# Fitting a nanobody to the helical face of TusA

The surface this nanobody covers on TusA, a sulfurtransferase from Pseudomonadota, is mostly helical. It offers a nonpolar patch of proline, leucine and isoleucine, bordered by lysine and arginine, with a neighbouring helix adding acidic, polar and aromatic side chains. All structures and outcomes here come from a computational model, so they are plausible predictions that no experiment has checked.

Target sequence: MTPTLELDLTGLKCPLPILRAKKALATLETGQILSVRATDPGAPDDFAAFCRQTGHRLLASGTDNGVFVLVIQHK

Starting nanobody: DVQLVESGGGLVQPGGSLRLSCAASGRTFGIDAMGWFRQAPGKEREFIGAIDWDDGFTYYALSEKGRFTISRDNSKNTLYLQMNSLRPEDTAVYYCAAYVDDEDDPFDLEIYWGQGTLVTVSS

The predicted pose of the binder on its target:
């Protein structure tokens, strides 16, 4: 699936990945997709919690060569 | 520029509570989020939690065990940290941070820090 927006958050530490992803999602419409790359060790759990709290859907959470990749669908 | 002033720190016995405040002034209309950090002697600065200034969404560090609550009063541009069931290991300087939109990159945020307020938890 092709994301509407891709965001490179590698190197950023909590809370910046969540804050910047939230800003990016605010530019999207319902059903559109944000793909995030992150290196903060807490990122997979942080984004899962963020999606539960906001109602966005976490479609995928994985790694690509040691970099976390999180795919989020705007509610 | 944004100025942040923390208050409410002090000496408290274990098991006690404190409420910290952080008043923001200056060019506050650009604030996207505010948050709390702390730094114990000899340790790195540790994230506690943050709040989105627009909609009030709160986000806590994964290590947070539910003893701390962040809130805000938009009308006063003030961030709060309610700390309950305090323990000696909570002794630290507590810092307020403001995340302000960068005019060159709307997804980038500049960080402003307060001077800190000391919390000492000791019997």
């Amino acid at each position: 699936m092709t994301p509407t927006l891709e965001l490179d958050l590698t190197g950023l530490k909590c809370p910046l990945p969540i804050l910047r992803a939230k800003k990016a999602l605010a530019t999207l419409e319902t059903g559109q997709i944000l793909s995030v790359r992150a290196t903060d060790p807490g990122a997979p759990d942080d984004f899962a919690a963020f999606c539960r709290q906001t109602g966005h859907r976490l479609l995928a959470s994985g790694t690509d060569n040691g970099v976390f990749v999180l795919v989020i669908q705007h509610k | 520029d944004v100025q942040l002033v923390e208050s409410g720190g002090g000496l408290v016995q274990p098991g006690g509570s404190l409420r910290l405040s952080c008043a923001a002034s200056g060019r506050t209309f650009g604030i996207d989020a505010m948050g709390w950090f702390r730094q114990a002697p000899g340790k790195e600065r540790e994230f506690i939690g943050a709040i989105d200034w627009d909609d009030g969404f709160t986000y806590y560090a994964l290590s947070e065990k539910g003893r701390f609550t962040i809130s805000r009063d938009n009308s006063k541009n003030t961030l709060y940290l309610q700390m309950n069931s305090l323990r000696p290991e909570d002794t630290a300087v507590y810092y307020c941070a403001a995340y302000v939109d960068d005019e060159d990159d709307p997804f980038d945020l500049e960080i402003y820090w307060g001077q800190g307020t000391l919390v000492t938890v000791s019997s």

Residues are numbered sequentially along each chain, without an antibody numbering scheme. Every swap is in the binder, and each variant is built on and compared with the incumbent, the best design so far.

## CDR3 and the target's R20

What does L109->I do in CDR3? Predicted binding is essentially unchanged, so the starting design stays. Leucine rests against the target's L16 and L19, while isoleucine keeps L16 and trades L19 for R20. Binder Y99 also loses L19, and binder D101 gains a salt bridge to R20. These shifts may roughly cancel.

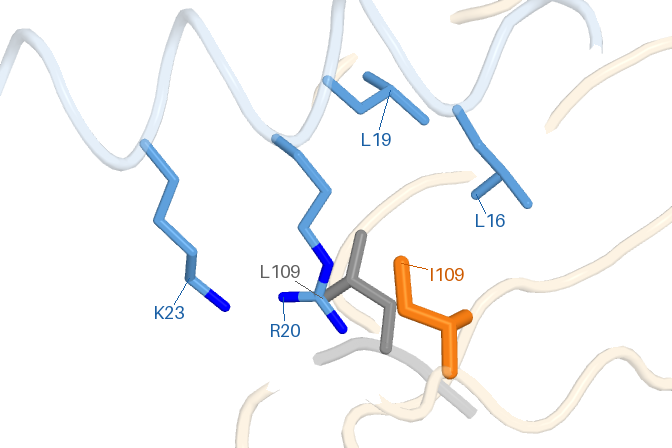
L109->I beside target L16, L19, R20 and K23, with the old side chain in gray, the new one in orange and target residues in blue. These views use one predicted model apiece and draw its polar contacts as dashes; a bond that most other predictions lack is treated as absent in the text.

How about F107->L, in the same loop? This improves predicted binding and becomes the incumbent. The backbone hydrogen bond to target R20 survives, but the ring's contacts with target K23 and A24 go, as does binder Y59's packing against target D46. These losses do not explain the gain.

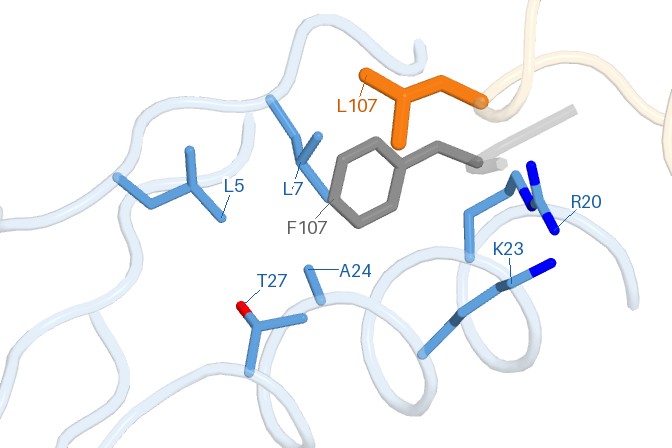
F107->L near target R20, K23, A24 and T27.

What happens when L109->K adds a positive charge? Predicted binding is reduced. In the new incumbent, the leucine lies against target R20. Lysine keeps that contact and reaches target L16, but puts its charge close to the arginine's. Repulsion is a likely cost, and binder Y99 also slips off target L19.

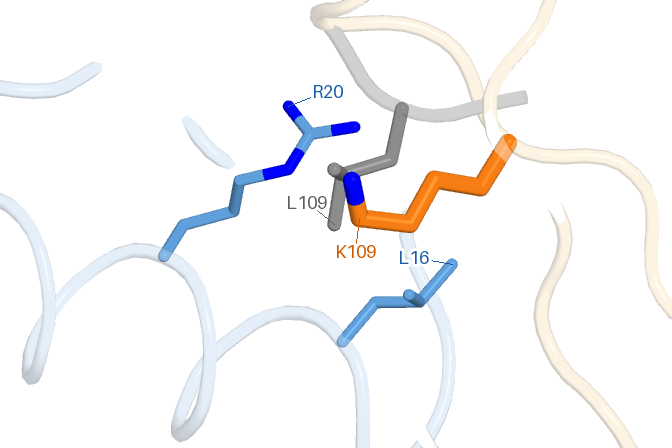
L109->K with target L16 and R20.

## Around the target's P15

How does the larger side chain of A50->Y fare in CDR2? It reduces predicted binding. Alanine only grazes target P15, whereas tyrosine reaches L19 and K22. Meanwhile, binder A33 loses L19 and binder T58 loses its backbone hydrogen bond to target Q53, suggesting that the ring finds room by displacing its neighbours.

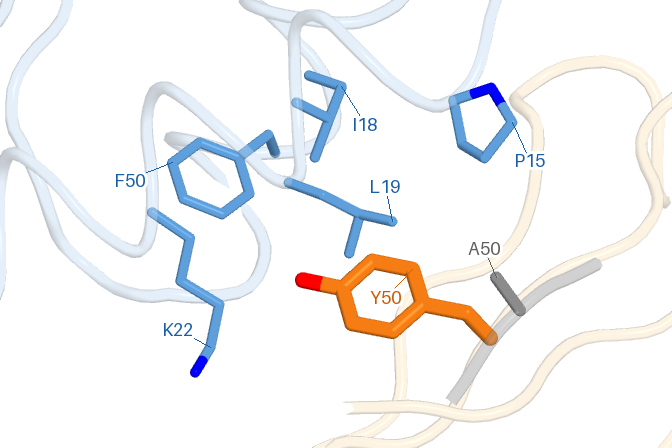
A50->Y among target P15, I18, L19, K22 and F50.

And the smaller side chain of Y59->T? Predicted binding is reduced here too. Tyrosine lies across target C14, P15 and I18 and hydrogen-bonds to D46. Threonine just brushes P15. Although it also carries a hydroxyl, it is probably too short to cover this surface.

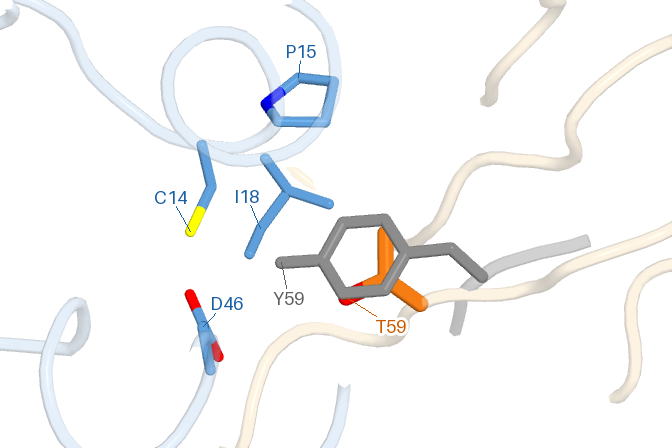
Y59->T facing target C14, P15, I18 and D46.

What comes of Y99->L in CDR3? The swap reduces predicted binding. Tyrosine spans the target's P15, L16 and L19, but leucine holds only L16, and binder A33 loses L19 as well. Being nonpolar seems insufficient here without the breadth of the ring.

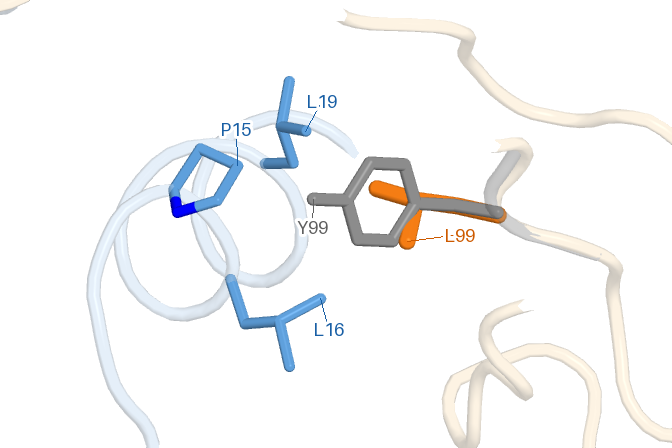
Y99->L over target P15, L16 and L19.

## The loops at the target's K23

What does D32->Y change in CDR1? Predicted binding is improved, and Y32 joins L107 in the incumbent. Aspartate forms a salt bridge with target K23. Tyrosine instead lies against L19 and K23 and hydrogen-bonds to the lysine's backbone. Lysine has a long hydrocarbon stem, and covering it along with a nearby leucine may be worth more than this particular charge pair.

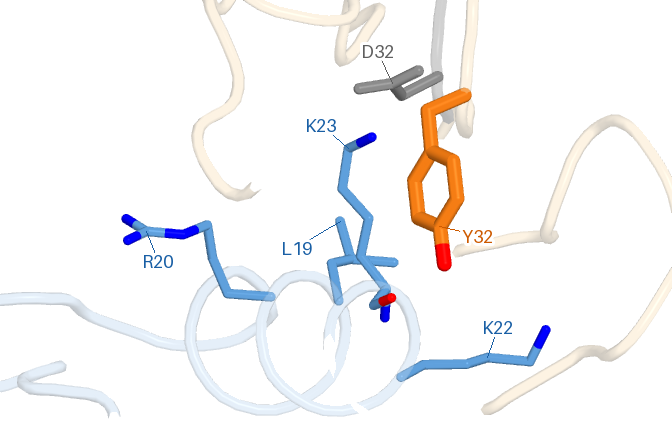
D32->Y beside target L19, R20, K22 and K23.

How does D101->W, another exchange of acid for aromatic, compare? It sharply reduces predicted binding. Tryptophan touches target K23 but cannot keep the aspartate's salt bridge, and binder Y32's hydrogen bond moves from the backbone of K23 to that of L19. With D32 already replaced, the swap probably leaves the lysine covered without a countercharge.

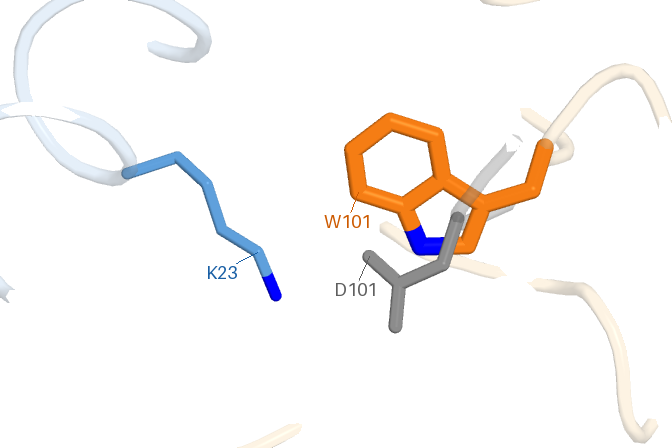
D101->W next to target K23.

## CDR2 and the surrounding loops

What is the effect of F57->I? Predicted binding stays about level, and the incumbent is kept. Phenylalanine contacts target K22, F50, Q53 and T54, of which isoleucine retains only Q53. Binder Y59 loses target P15 but gains a hydrogen bond to K22, which may compensate. The ring seems less important than its broad footprint suggests.

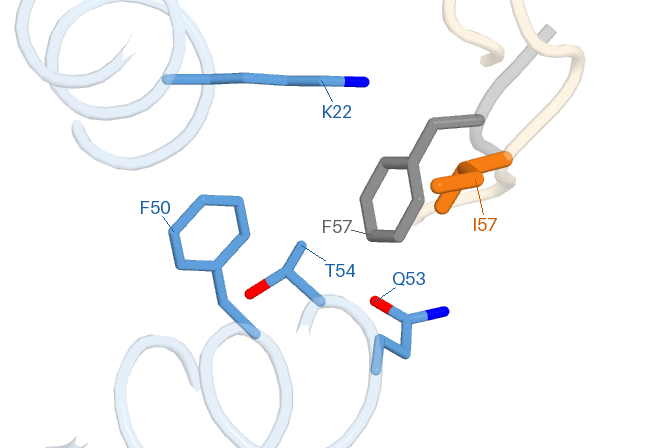
F57->I with target K22, F50, Q53 and T54.

What if all three CDRs change together, in F29->D/F57->L/Y59->Q/I111->E? The combination improves predicted binding, and all four swaps carry forward. L57 keeps target K22, F50 and Q53 while letting go of T54, and Q59 covers target P15 and I18 as tyrosine does in the previous incumbent. In the framework, binder L62 shifts from target D46 to G42.

Binder position 29 has no lasting target contact before or after, and E111 only skims target L16, where isoleucine sits more closely. The added acids might complement the target's basic residues from a distance, but no single swap can take the credit.

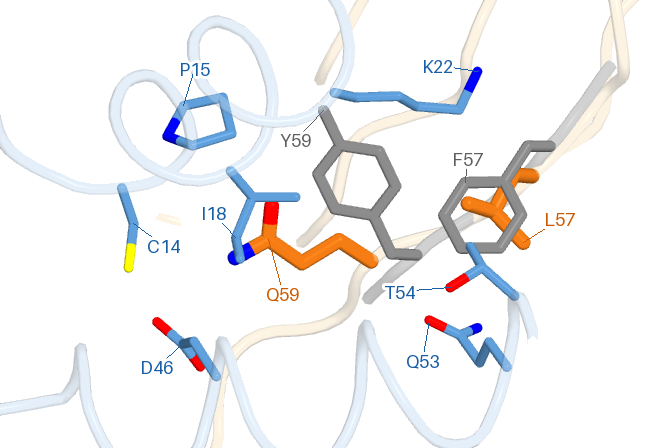
F57->L and Y59->Q near target P15, I18, K22, D46, Q53 and T54.

## Along the target's P15 to K23 stretch

How does the new incumbent respond to Y32->E? Its predicted binding is reduced. Glutamate restores a salt bridge to target K23 but gives up tyrosine's packing against L19 and K23, along with the hydrogen bond to the target backbone. Tyrosine now comes out ahead of both acids, suggesting that this position benefits more from coverage than from charge.

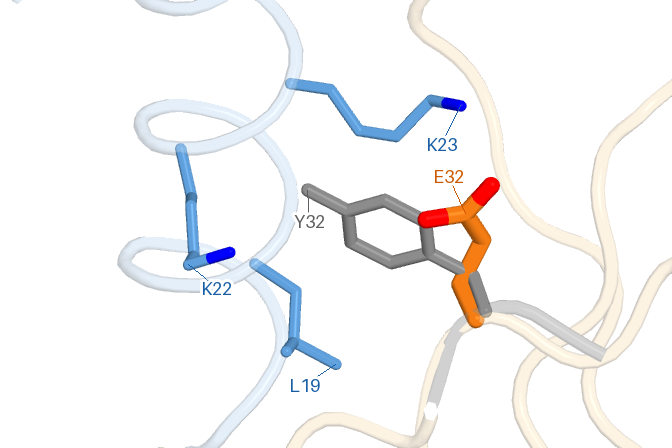
Y32->E beside target L19, K22 and K23.

What about Q59->S? Predicted binding is greatly reduced. Glutamine reaches target P15 and I18, while serine makes no persistent contact. Taken with the threonine variant, this points to reach as the requirement at binder position 59, something both tyrosine and glutamine supply.

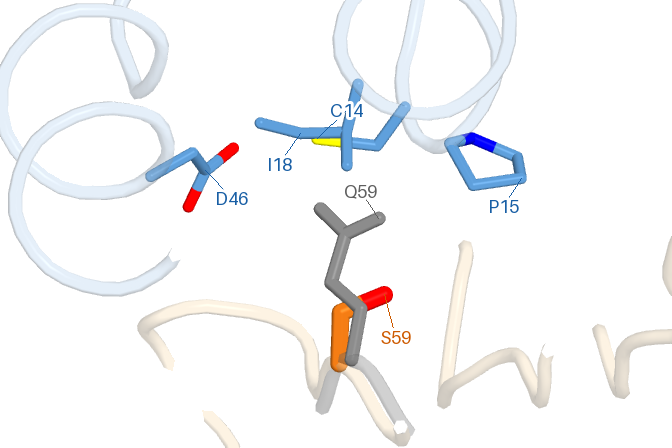
Q59->S facing target C14, P15, I18 and D46.

Where does L57->P/Y99->N/P106->G/L109->F lead? It brings a large reduction in predicted binding. P57 trades target K22 for T54. N99 keeps target L19 but loses P15 and L16, and F109 also leaves L16 while retaining L19, R20 and K23. G106 preserves the backbone hydrogen bond to K23, and binder L107 picks up packing against target L7 and R20.

Uncovering the nonpolar patch is a plausible cause, in line with Y99->L. The proline and glycine swaps could also alter loop shape and flexibility, so the blame cannot be pinned on one position.

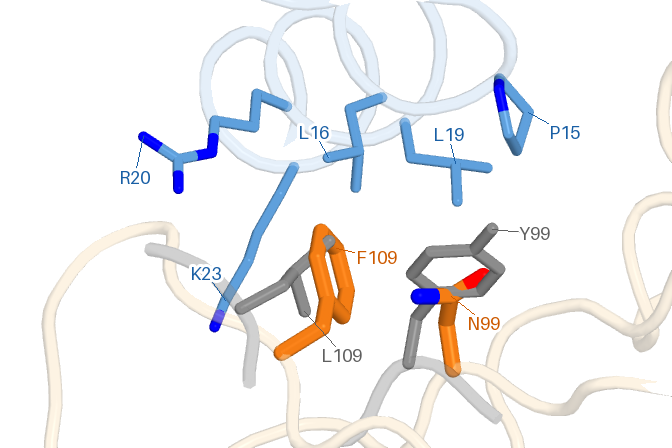
L109->F and Y99->N against target P15, L16, L19, R20 and K23.

What does L109->D do next to the target's basic residues? It reduces predicted binding. Aspartate forms salt bridges with target R20 and K23, but of leucine's packing against L16, L19, R20 and K23, only that with R20 remains. Binder D108 loses its own bridge to R20, and binder Y32 loses its hydrogen bond. Since lysine also falls short here, the position appears to prefer a nonpolar side chain to either charge.

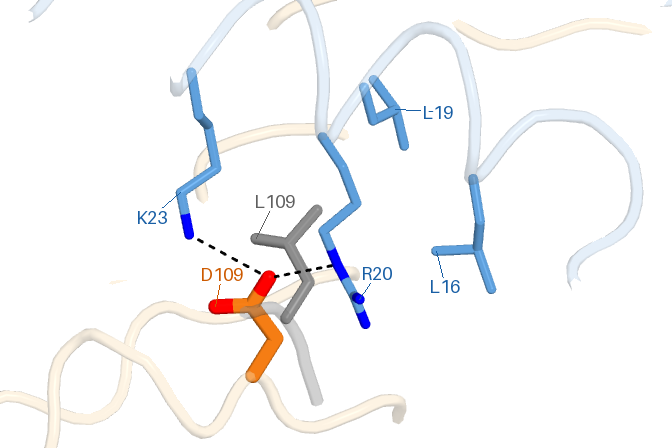
L109->D among target L16, L19, R20 and K23.

## CDR1 and its neighbours

Does G30->S make a difference? Predicted binding is effectively unchanged, and the incumbent keeps its glycine. Neither residue stays in contact with the target, which fits a position outside the interface.

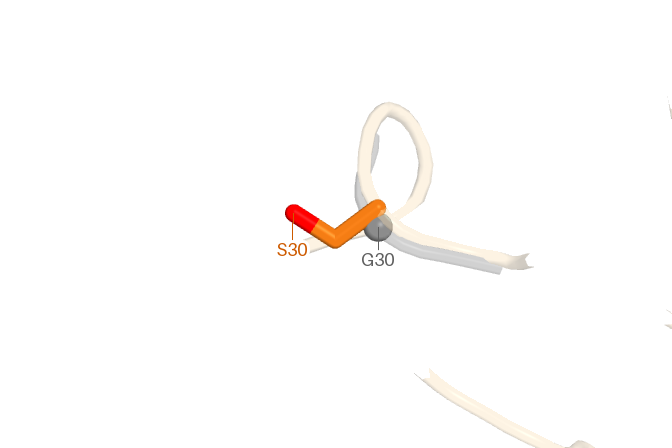
G30->S, with no target residue close enough to be drawn.

How does Y32->N/L57->F/T58->L/D101->Y turn out? Predicted binding is strongly reduced. N32 has only glancing contact with target L19 and K23 and lacks tyrosine's hydrogen bond, while Y101 rests against K23 in place of the salt bridge. F57 regains target T54, and L58 keeps the backbone hydrogen bond to target Q53. Earlier variants make the changes around K23 the likeliest cause, though this one cannot separate them from the rest.

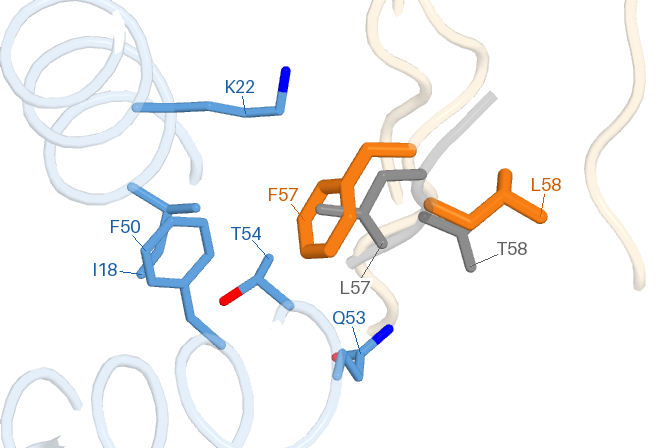
L57->F and T58->L near target I18, K22, F50, Q53 and T54.

## What TusA wants from a binder

The best design carries F29->D/D32->Y/F57->L/Y59->Q/F107->L/I111->E. Its predicted binding is greatly improved over the start, and its interface is modelled with confidence.

Its sequence: DVQLVESGGGLVQPGGSLRLSCAASGRTDGIYAMGWFRQAPGKEREFIGAIDWDDGLTQYALSEKGRFTISRDNSKNTLYLQMNSLRPEDTAVYYCAAYVDDEDDPLDLEEYWGQGTLVTVSS

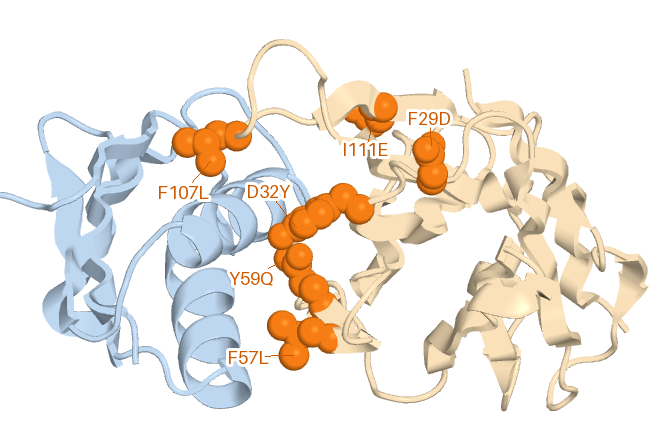
The whole final complex, with TusA in pale blue, the nanobody in pale orange and side chains that differ from the start as orange spheres.

Over the target's nonpolar patch of P15, L16, I18 and L19, the predictions favor coverage. In the binder, that means tyrosines at 32 and 99, a long side chain such as glutamine or tyrosine at 59, and leucine or isoleucine at 109. Binder A33, F47 and A50 complete this surface. Position 57 tolerates an aliphatic side chain in place of a ring, and 107 does better with leucine than phenylalanine, for reasons that remain unclear.

Along the basic border, the favored design pairs binder D52 and D55 with target K22, D101 with K23, and D108 with R20. Of these acids, only D101 is tested by a swap. Backbone hydrogen bonds from binder positions 58, 106 and 107 add further support.

The predictions argue against short side chains at 59, a bulky ring at 50, either charge at 109, giving up the tyrosines at 32 or 99, and an aromatic in place of D101. They favor keeping the nonpolar patch covered and placing acids where they can meet the target's positive charges without sacrificing that packing.